Side-chain swaps in a nanobody against the DnaJ J domain

The target is the J domain of the chaperone protein DnaJ from Thermoplasma volcanium. Its sequence is: DYYKILGVDRNASEEDIKKAFRELAKKWHPDLHPDNKAEAEEKFKEISEAYEVLSDPEKRRIYDQTG

The binder is a 126-residue nanobody (VHH), starting from: EVQLVESGGGVVQPGGSLRLSCAASGFTSRLRYDYWYRQAAGIERELIASIFKNDLTIYVDSVKGRFTISRDNSENTMYLQMNSLRAEDTGLYYCARIQLYRSPGNPGTLEMVKYWGQGTLVTVSS

Structure prediction before any mutation:
Amino acid sequence: DYYKILGVDRNASEEDIKKAFRELAKKWHPDLHPDNKAEAEEKFKEISEAYEVLSDPEKRRIYDQTG
Amino acid sequence: EVQLVESGGGVVQPGGSLRLSCAASGFTSRLRYDYWYRQAAGIERELIASIFKNDLTIYVDSVKGRFTISRDNSENTMYLQMNSLRAEDTGLYYCARIQLYRSPGNPGTLEMVKYWGQGTLVTVSS
């Protein structure tokens, strides 16, 4: 569930989605976690995929219809 | 072949401005994120600016309000506009790109690859 991955409501605005991704990207950027880089990379991939879909209105609409 | 090439570095006086460019070629993925890093002598390379989908930008506090990351969507070029330069901004500046893509043989697996440029030197000096 992409909304869960970004920690936002299903009704989240485009601005809320960007704000959530901004904080997660700062937290999980692989270059900021030298002692657990593998975990950071996995988290960064997850939040990036969620942002790719939810930040695009057309992709978000399709996602909401099909899950 | 994937390449990132920085340009625009040079010597500038304190308070001056400089615009760095990063030309990207050979990239095959549309899902990508671009970064600028800098490295002063004797210090670890520091992430200073990031740009993500929908032009979402993130800056570290030391450059916020002075530096602007941008890109030209019709060209594969990223920029760093540096204003109000200070001596402590002296260093080697690198662009970097993270690409995310799915393997053709296993589309359920998301891969992450990071590419670096070679760096361009910025010196802020009287």
């Amino acid at each position: 569930d992409y909304y869960k991955i970004l920690g936002v409501d299903r009704n989240a605005s485009e601005e809320d989605i960007k704000k959530a991704f901004r904080e997660l990207a700062k937290k999980w950027h692989p270059d900021l976690h030298p002692d657990n880089k593998a975990e950071a990379e996995e988290k960064f991939k997850e939040i990036s995929e969620a942002y790719e879909v939810l930040s695009d209105p057309e992709k978000r609409r399709i996602y909401d219809q099909t899950g | 072949e994937v390449q990132l090439v920085e340009s625009g570095g040079g010597v500038v006086q304190p308070g001056g401005s400089l615009r760095l460019s990063c030309a990207a070629s050979g990239f095959t993925s549309r899902l990508r994120y671009d970064y600028w890093y800098r490295q002063a002598a004797g210090i670890e390379r520091e992430l200073i600016a990031s740009i993500f989908k929908n032009d979402l930008t993130i800056y570290v506090d030391s450059v916020k309000g002075r530096f602007t990351i941008s890109r030209d969507n019709s060209e594969n070029t990223m920029y760093l506009q540096m204003n109000s330069l200070r001596a402590e901004d002296t260093g080697l500046y690198y662009c970097a790109r993270i690409q995310l893509y799915r393997s053709p043989g296993n589309p359920g697996t998301l891969e992450m690859v990071k590419y670096w440029g070679q760096g361009t030197l910025v010196t802020v000096s009287s």

The site is mostly helical. It includes the target's aromatic F21, F44 and Y51, basic K18, R22 and K45, acidic E41, E49 and E52, the small S48, and the stretch from H29 to L32. Numbering is sequential along each chain and follows no antibody scheme.

All structures and outcomes here come from computation, not from measurements of binding. Each candidate is built on and compared with the baseline, the best design so far.

1. The swap is L100->F in CDR3, where the leucine only grazes target K45 and S48. Computed binding stays about level, and the baseline is unchanged. The phenylalanine rests against target F44, K45 and S48, while binder Y33 gains contact with target F21 and a hydrogen bond to S48. The ring appears to fit, but the added contacts bring no clear benefit in this design.

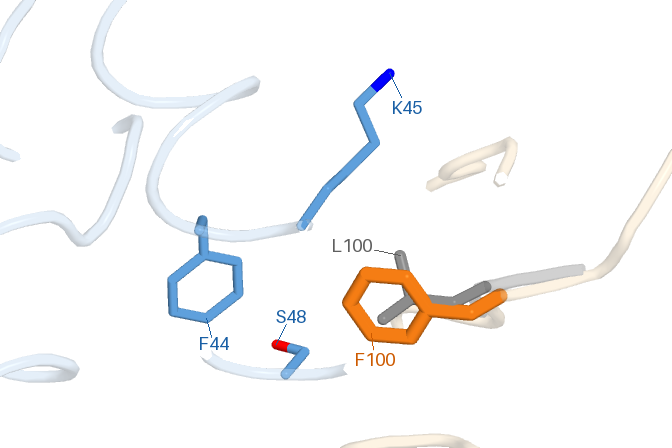
L100->F beside target F44, K45 and S48, with the old side chain gray, the new one orange and target residues blue. In every panel, a dashed line is a polar contact in that particular model; the text goes by what most predictions agree on, which may be fewer bonds.

2. F52->I and K53->H change CDR2 together. Binder F52 lies against target F21 and F44. Binder K53 contacts target Y51 and E52, with a backbone hydrogen bond to the first and a salt bridge to the second, and sits near the like-charged target K59. The pair is predicted to impair binding and is dropped. I52 keeps only target F21, and H53 only the packing against Y51. Binder N54, L56 and I58 also lose contacts. Losing the aromatic ring, the salt bridge or both probably loosens the loop.

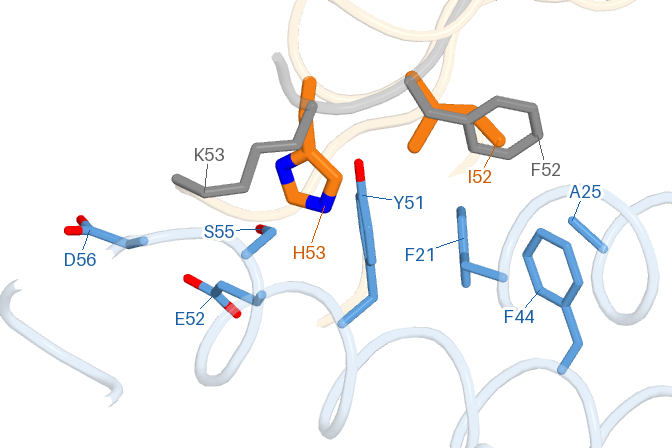
F52->I and K53->H with target residues including F21, F44, Y51 and E52.

3. This candidate combines M112->P and K114->R in CDR3. The methionine lies across target E41, F44 and K45, and the lysine forms a salt bridge with target D31. Computed binding goes down sharply, so the baseline stands. The binder cannot be placed reliably, leaving no new contacts to read. Proline may remove useful packing and distort the loop backbone, though this candidate alone cannot separate the swaps.

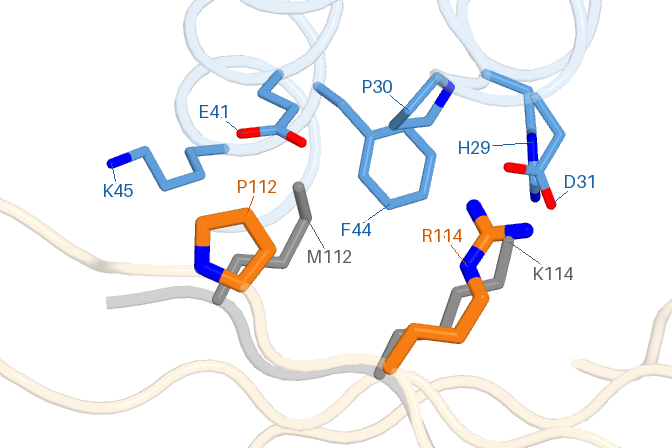
M112->P and K114->R laid onto the earlier design's pose, near target D31, E41, F44 and K45.

4. N54->G in CDR2 is paired with L100->F. Binder N54 hydrogen-bonds to the backbone of target S55, and L100 lightly brushes target K45 and S48. Predicted affinity is essentially unchanged, and neither swap is kept. G54 just reaches target K18, and F100 settles against S48 alone. Binder Y33 again picks up target F21 and the S48 hydrogen bond, while binder L56 loses target K18. Small gains and losses may cancel.

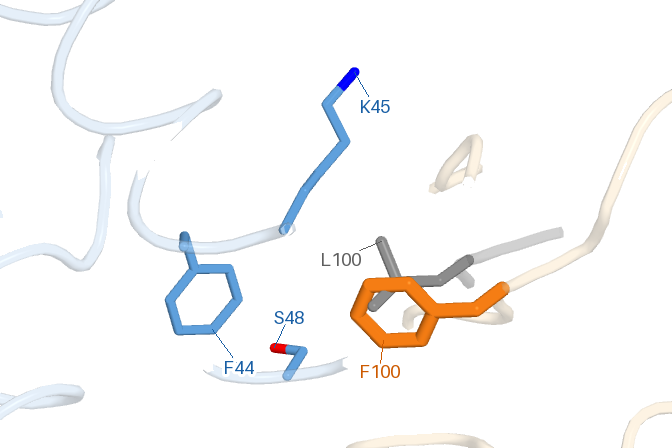
L100->F with target F44, K45 and S48.

5. K114->R now comes alone, at the CDR3 lysine that pairs with target D31. Computed binding holds roughly steady, and the baseline keeps its lysine. The arginine forms a salt bridge with target E41 instead, apparently an even trade of acidic partners. This points to the proline as the likely cause of the loss in candidate 3.

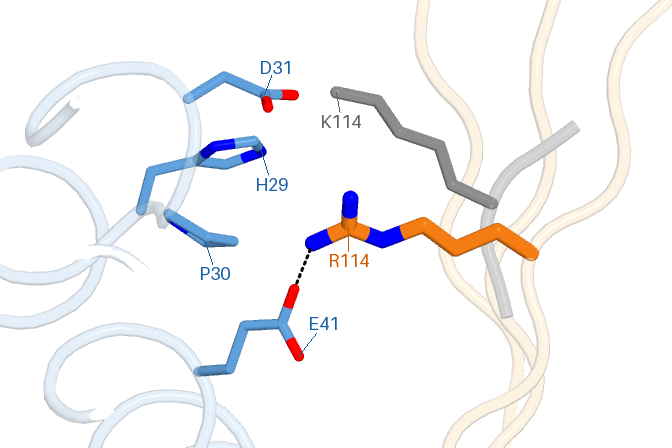
K114->R with target H29, P30, D31 and E41.

6. Two leucines become asparagines, L56->N in CDR2 and L100->N in CDR3. Binder L56 leans on target K18 and R22, whereas L100 has only marginal contact with target K45 and S48. The combination is expected to reduce affinity greatly and is set aside. No dependable model of the complex emerges. Leucine can cover the hydrocarbon stems of lysine and arginine, which a short polar amide probably does poorly, but either swap could be responsible.

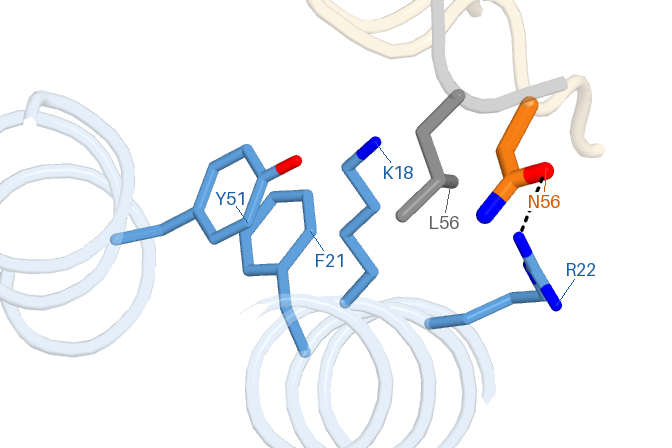
L56->N with target K18, F21, R22 and Y51.

7. L56->E puts an acid in place of the leucine lying against target K18 and R22. Computed binding goes down steeply, and the leucine stays. The binding geometry is again too uncertain to interpret. Although the neighboring target residues are positive, this position seems to need nonpolar contact with their stems more than an opposite charge, and partly burying a carboxylate is costly.

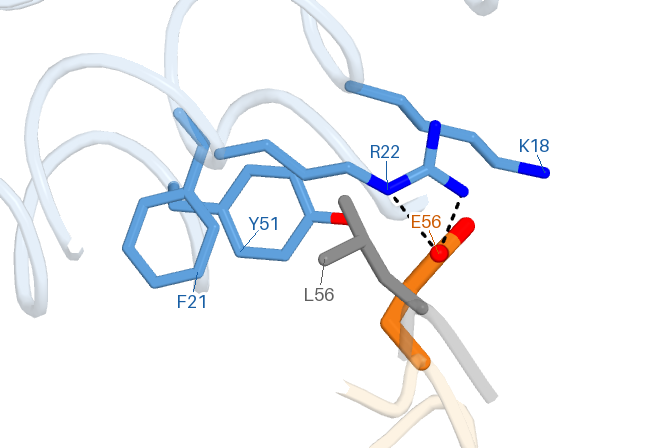
L56->E with target K18, F21, R22 and Y51.

8. The swaps are L31->F in CDR1 and Y101->F in CDR3. Binder L31 touches target E52, and Y101 has no consistent contact with the target. Together they are predicted to improve binding, and both enter the baseline. F31 still touches target E52, and F101 still has no steady partner. A broader ring at position 31 may cover the helix better, but the contacts do not explain the gain or assign it to either swap.

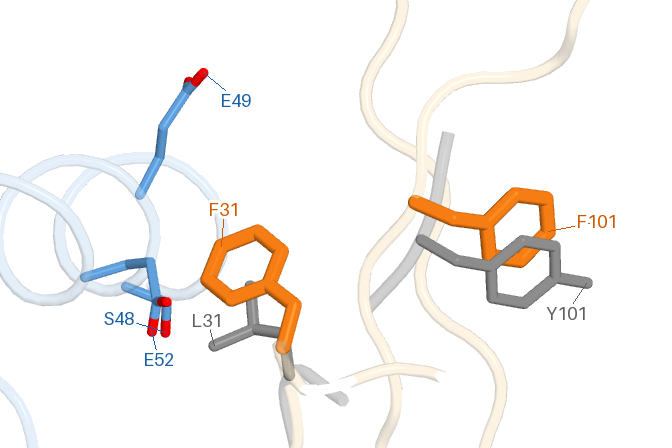
L31->F and Y101->F with target S48, E49 and E52.

9. L100->F is tried on the new baseline, where the leucine still only skims target K45 and S48. Computed binding goes up, and F100 is carried forward. The ring meets target F44, K45 and S48. Binder Y33 gains target F21 and trades a hydrogen bond to the S48 backbone for one to its side chain, while binder K53 loses a salt bridge to target D56. The same ring contacts make no clear difference in candidate 1, so the benefit appears to depend on F31, F101 or both.

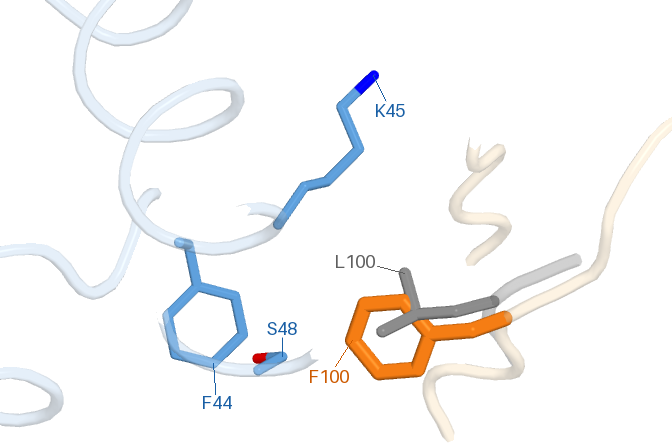
L100->F alongside target F44, K45 and S48.

10. Y33->L replaces a CDR1 tyrosine that contacts target F21, F44 and S48 and hydrogen-bonds to S48. The swap is predicted to impair binding severely and is not kept. The leucine retains only target F44, although binder K53 regains its salt bridge with target D56. A branched, wholly nonpolar side chain may be a poor match for a spot bordered by the serine hydroxyl.

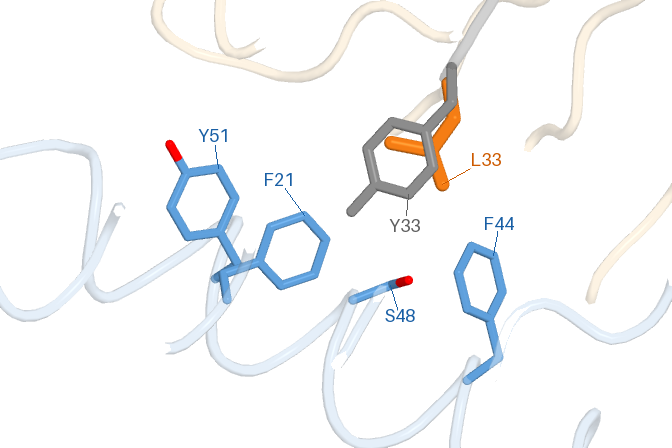
Y33->L with target F21, F44, S48 and Y51.

11. Y33->R comes with L56->I. The tyrosine touches target F21, F44 and S48, and in this baseline the leucine touches target K18, F21 and R22. Computed binding goes down by a wide margin, leaving the baseline as it is. R33 hardly reaches target S48 and E52, whereas I56 keeps the leucine's partners and adds Y51. CDR2 gains hydrogen bonds to target Y51 and S55, but binder F31 loses target S48 and E49, and binder K53 loses its packing against E52. A long, charged residue near the target's aromatic rings may displace CDR1, though neither swap is isolated.

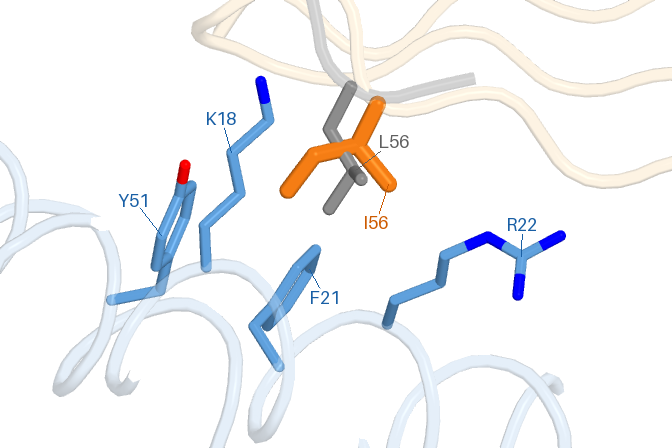
L56->I with target K18, F21, R22 and Y51.

12. F31->L restores the starting residue at a position where the ring now spans target S48, E49 and E52. The reversal is expected to reduce affinity substantially, so F31 stays. The leucine reaches only target E52, and a new hydrogen bond from binder K53 to the E52 backbone does not compensate. This single swap shows that F31 matters to the prediction, probably because its flat face covers more of the helix.

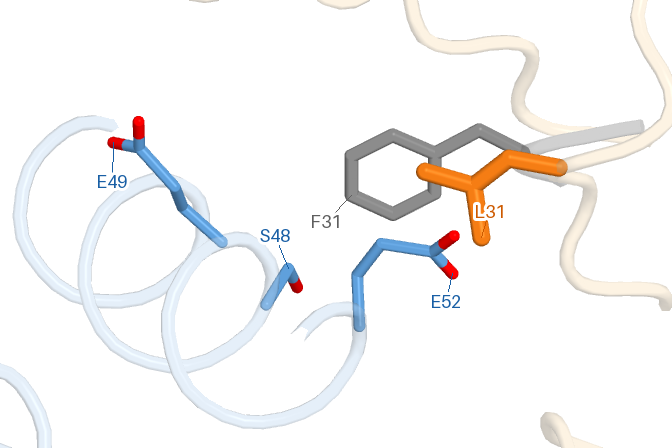
F31->L with target S48, E49 and E52.

13. Y33->N puts a small amide in place of the ring that touches target F21 and F44 and hydrogen-bonds to S48. The swap is expected to enhance affinity, and this candidate becomes the baseline. N33 makes only glancing contact with target F44 and S48, so direct contacts do not explain the gain. One possibility is that, with binder F100 covering those same residues, a small neutral polar group eases crowding without leucine's nonpolar bulk or arginine's length and charge.

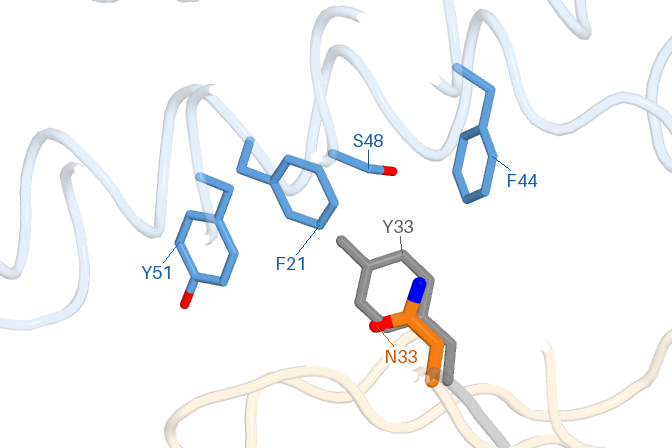
Y33->N with target F21, F44, S48 and Y51.

14. F31->M and Y35->W both fall in CDR1. Binder F31 covers target S48, E49 and E52, and Y35 rests on target H29. Computed binding goes down, and neither swap is adopted. W35 keeps target H29 and adds F44, and binder I58 gains target A25, but M31 has no lasting contact. Losing the ring at position 31 plausibly outweighs those additions, although the tryptophan may carry its own cost.

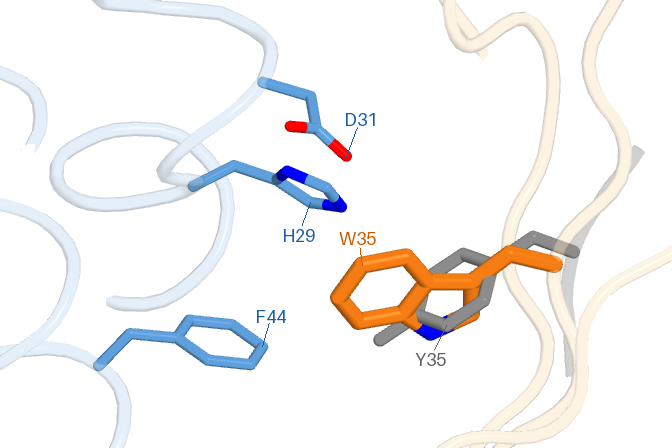
Y35->W with target H29, D31 and F44.

15. F31->P places proline where the phenylalanine lies along target S48, E49 and E52. This is predicted to impair binding, and the baseline holds. The proline makes no stable contact with the target. Its compact ring is probably too short to reach the helix, and it may also constrain CDR1.

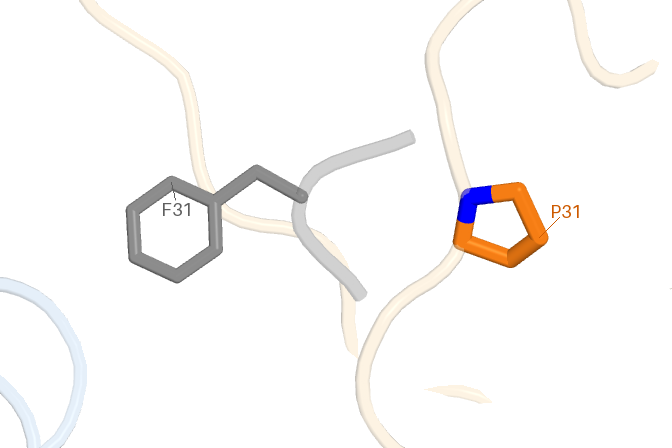
F31->P, with the old binder laid onto the new pose and no target residue near enough to be drawn.

16. F31->L is repeated with N33 present, again replacing the ring over target S48, E49 and E52. Computed binding goes down sharply, and F31 is retained. The leucine holds only target E52, and framework residue L47 of the binder loses target L32. Reduced coverage of the helix is again the likely cause, though the contacts do not clearly explain why leucine fares worse than proline.

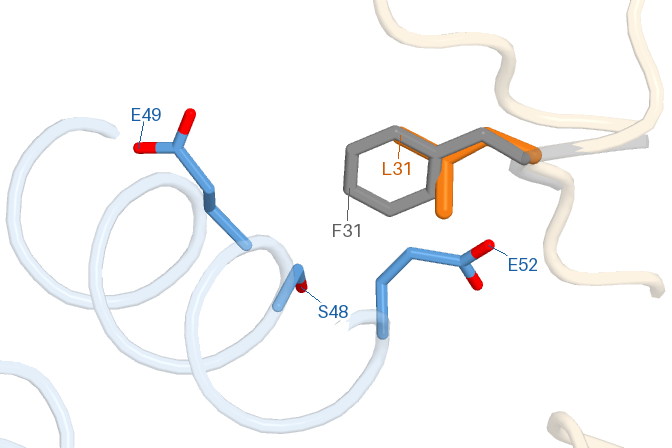
F31->L alongside target S48, E49 and E52.

The best design is candidate 13, which carries L31->F, Y33->N, L100->F and Y101->F. Its computed binding is far above that of the start, and its interface is predicted with confidence. Its sequence is: EVQLVESGGGVVQPGGSLRLSCAASGFTSRFRNDYWYRQAAGIERELIASIFKNDLTIYVDSVKGRFTISRDNSENTMYLQMNSLRAEDTGLYYCARIQFFRSPGNPGTLEMVKYWGQGTLVTVSS

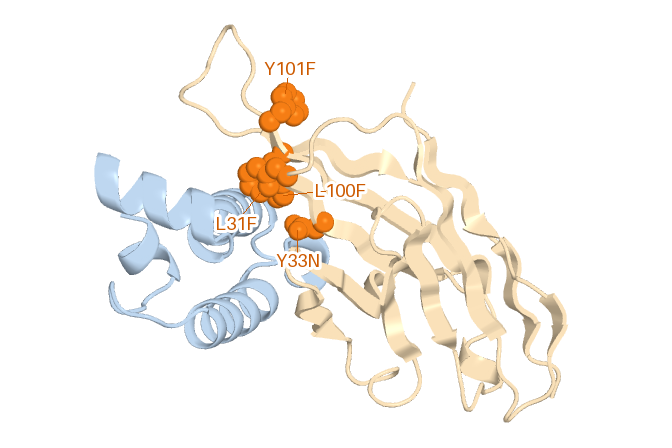
The whole final complex, with the target pale blue, the binder pale orange and side chains that differ from the start as orange spheres.

Against this target, the predictions favor aromatic cover along the helix running from target F44 to E52. Binder position 31 does best with phenylalanine, which spans target S48, E49 and E52. Phenylalanine at 100 covers target F44, K45 and S48, with a benefit seen only once F31 and F101 are present. In that setting, position 33 favors a small, neutral asparagine over a tyrosine that makes more contact.

In CDR2, the favored design keeps aromatic F52 on target F21 and F44, positive K53 paired with target E52, and nonpolar L56 along target K18 and R22. In CDR3, it keeps flexible M112 across target E41, F44 and K45, and a positive residue at 114, where lysine and arginine fare alike. Binder Y35, Y37 and L47 meet the target's H29 to L32 stretch, and binder R102 pairs with target E49, though none of these is tested alone.

The predictions disfavor leucine or proline at binder position 31, leucine at 33, and glutamate at 56 despite the positive target residues nearby. Methionine at 31, arginine at 33, isoleucine at 52, histidine at 53, asparagine at 56 or 100, and proline at 112 also look best avoided, on the weaker evidence of paired swaps.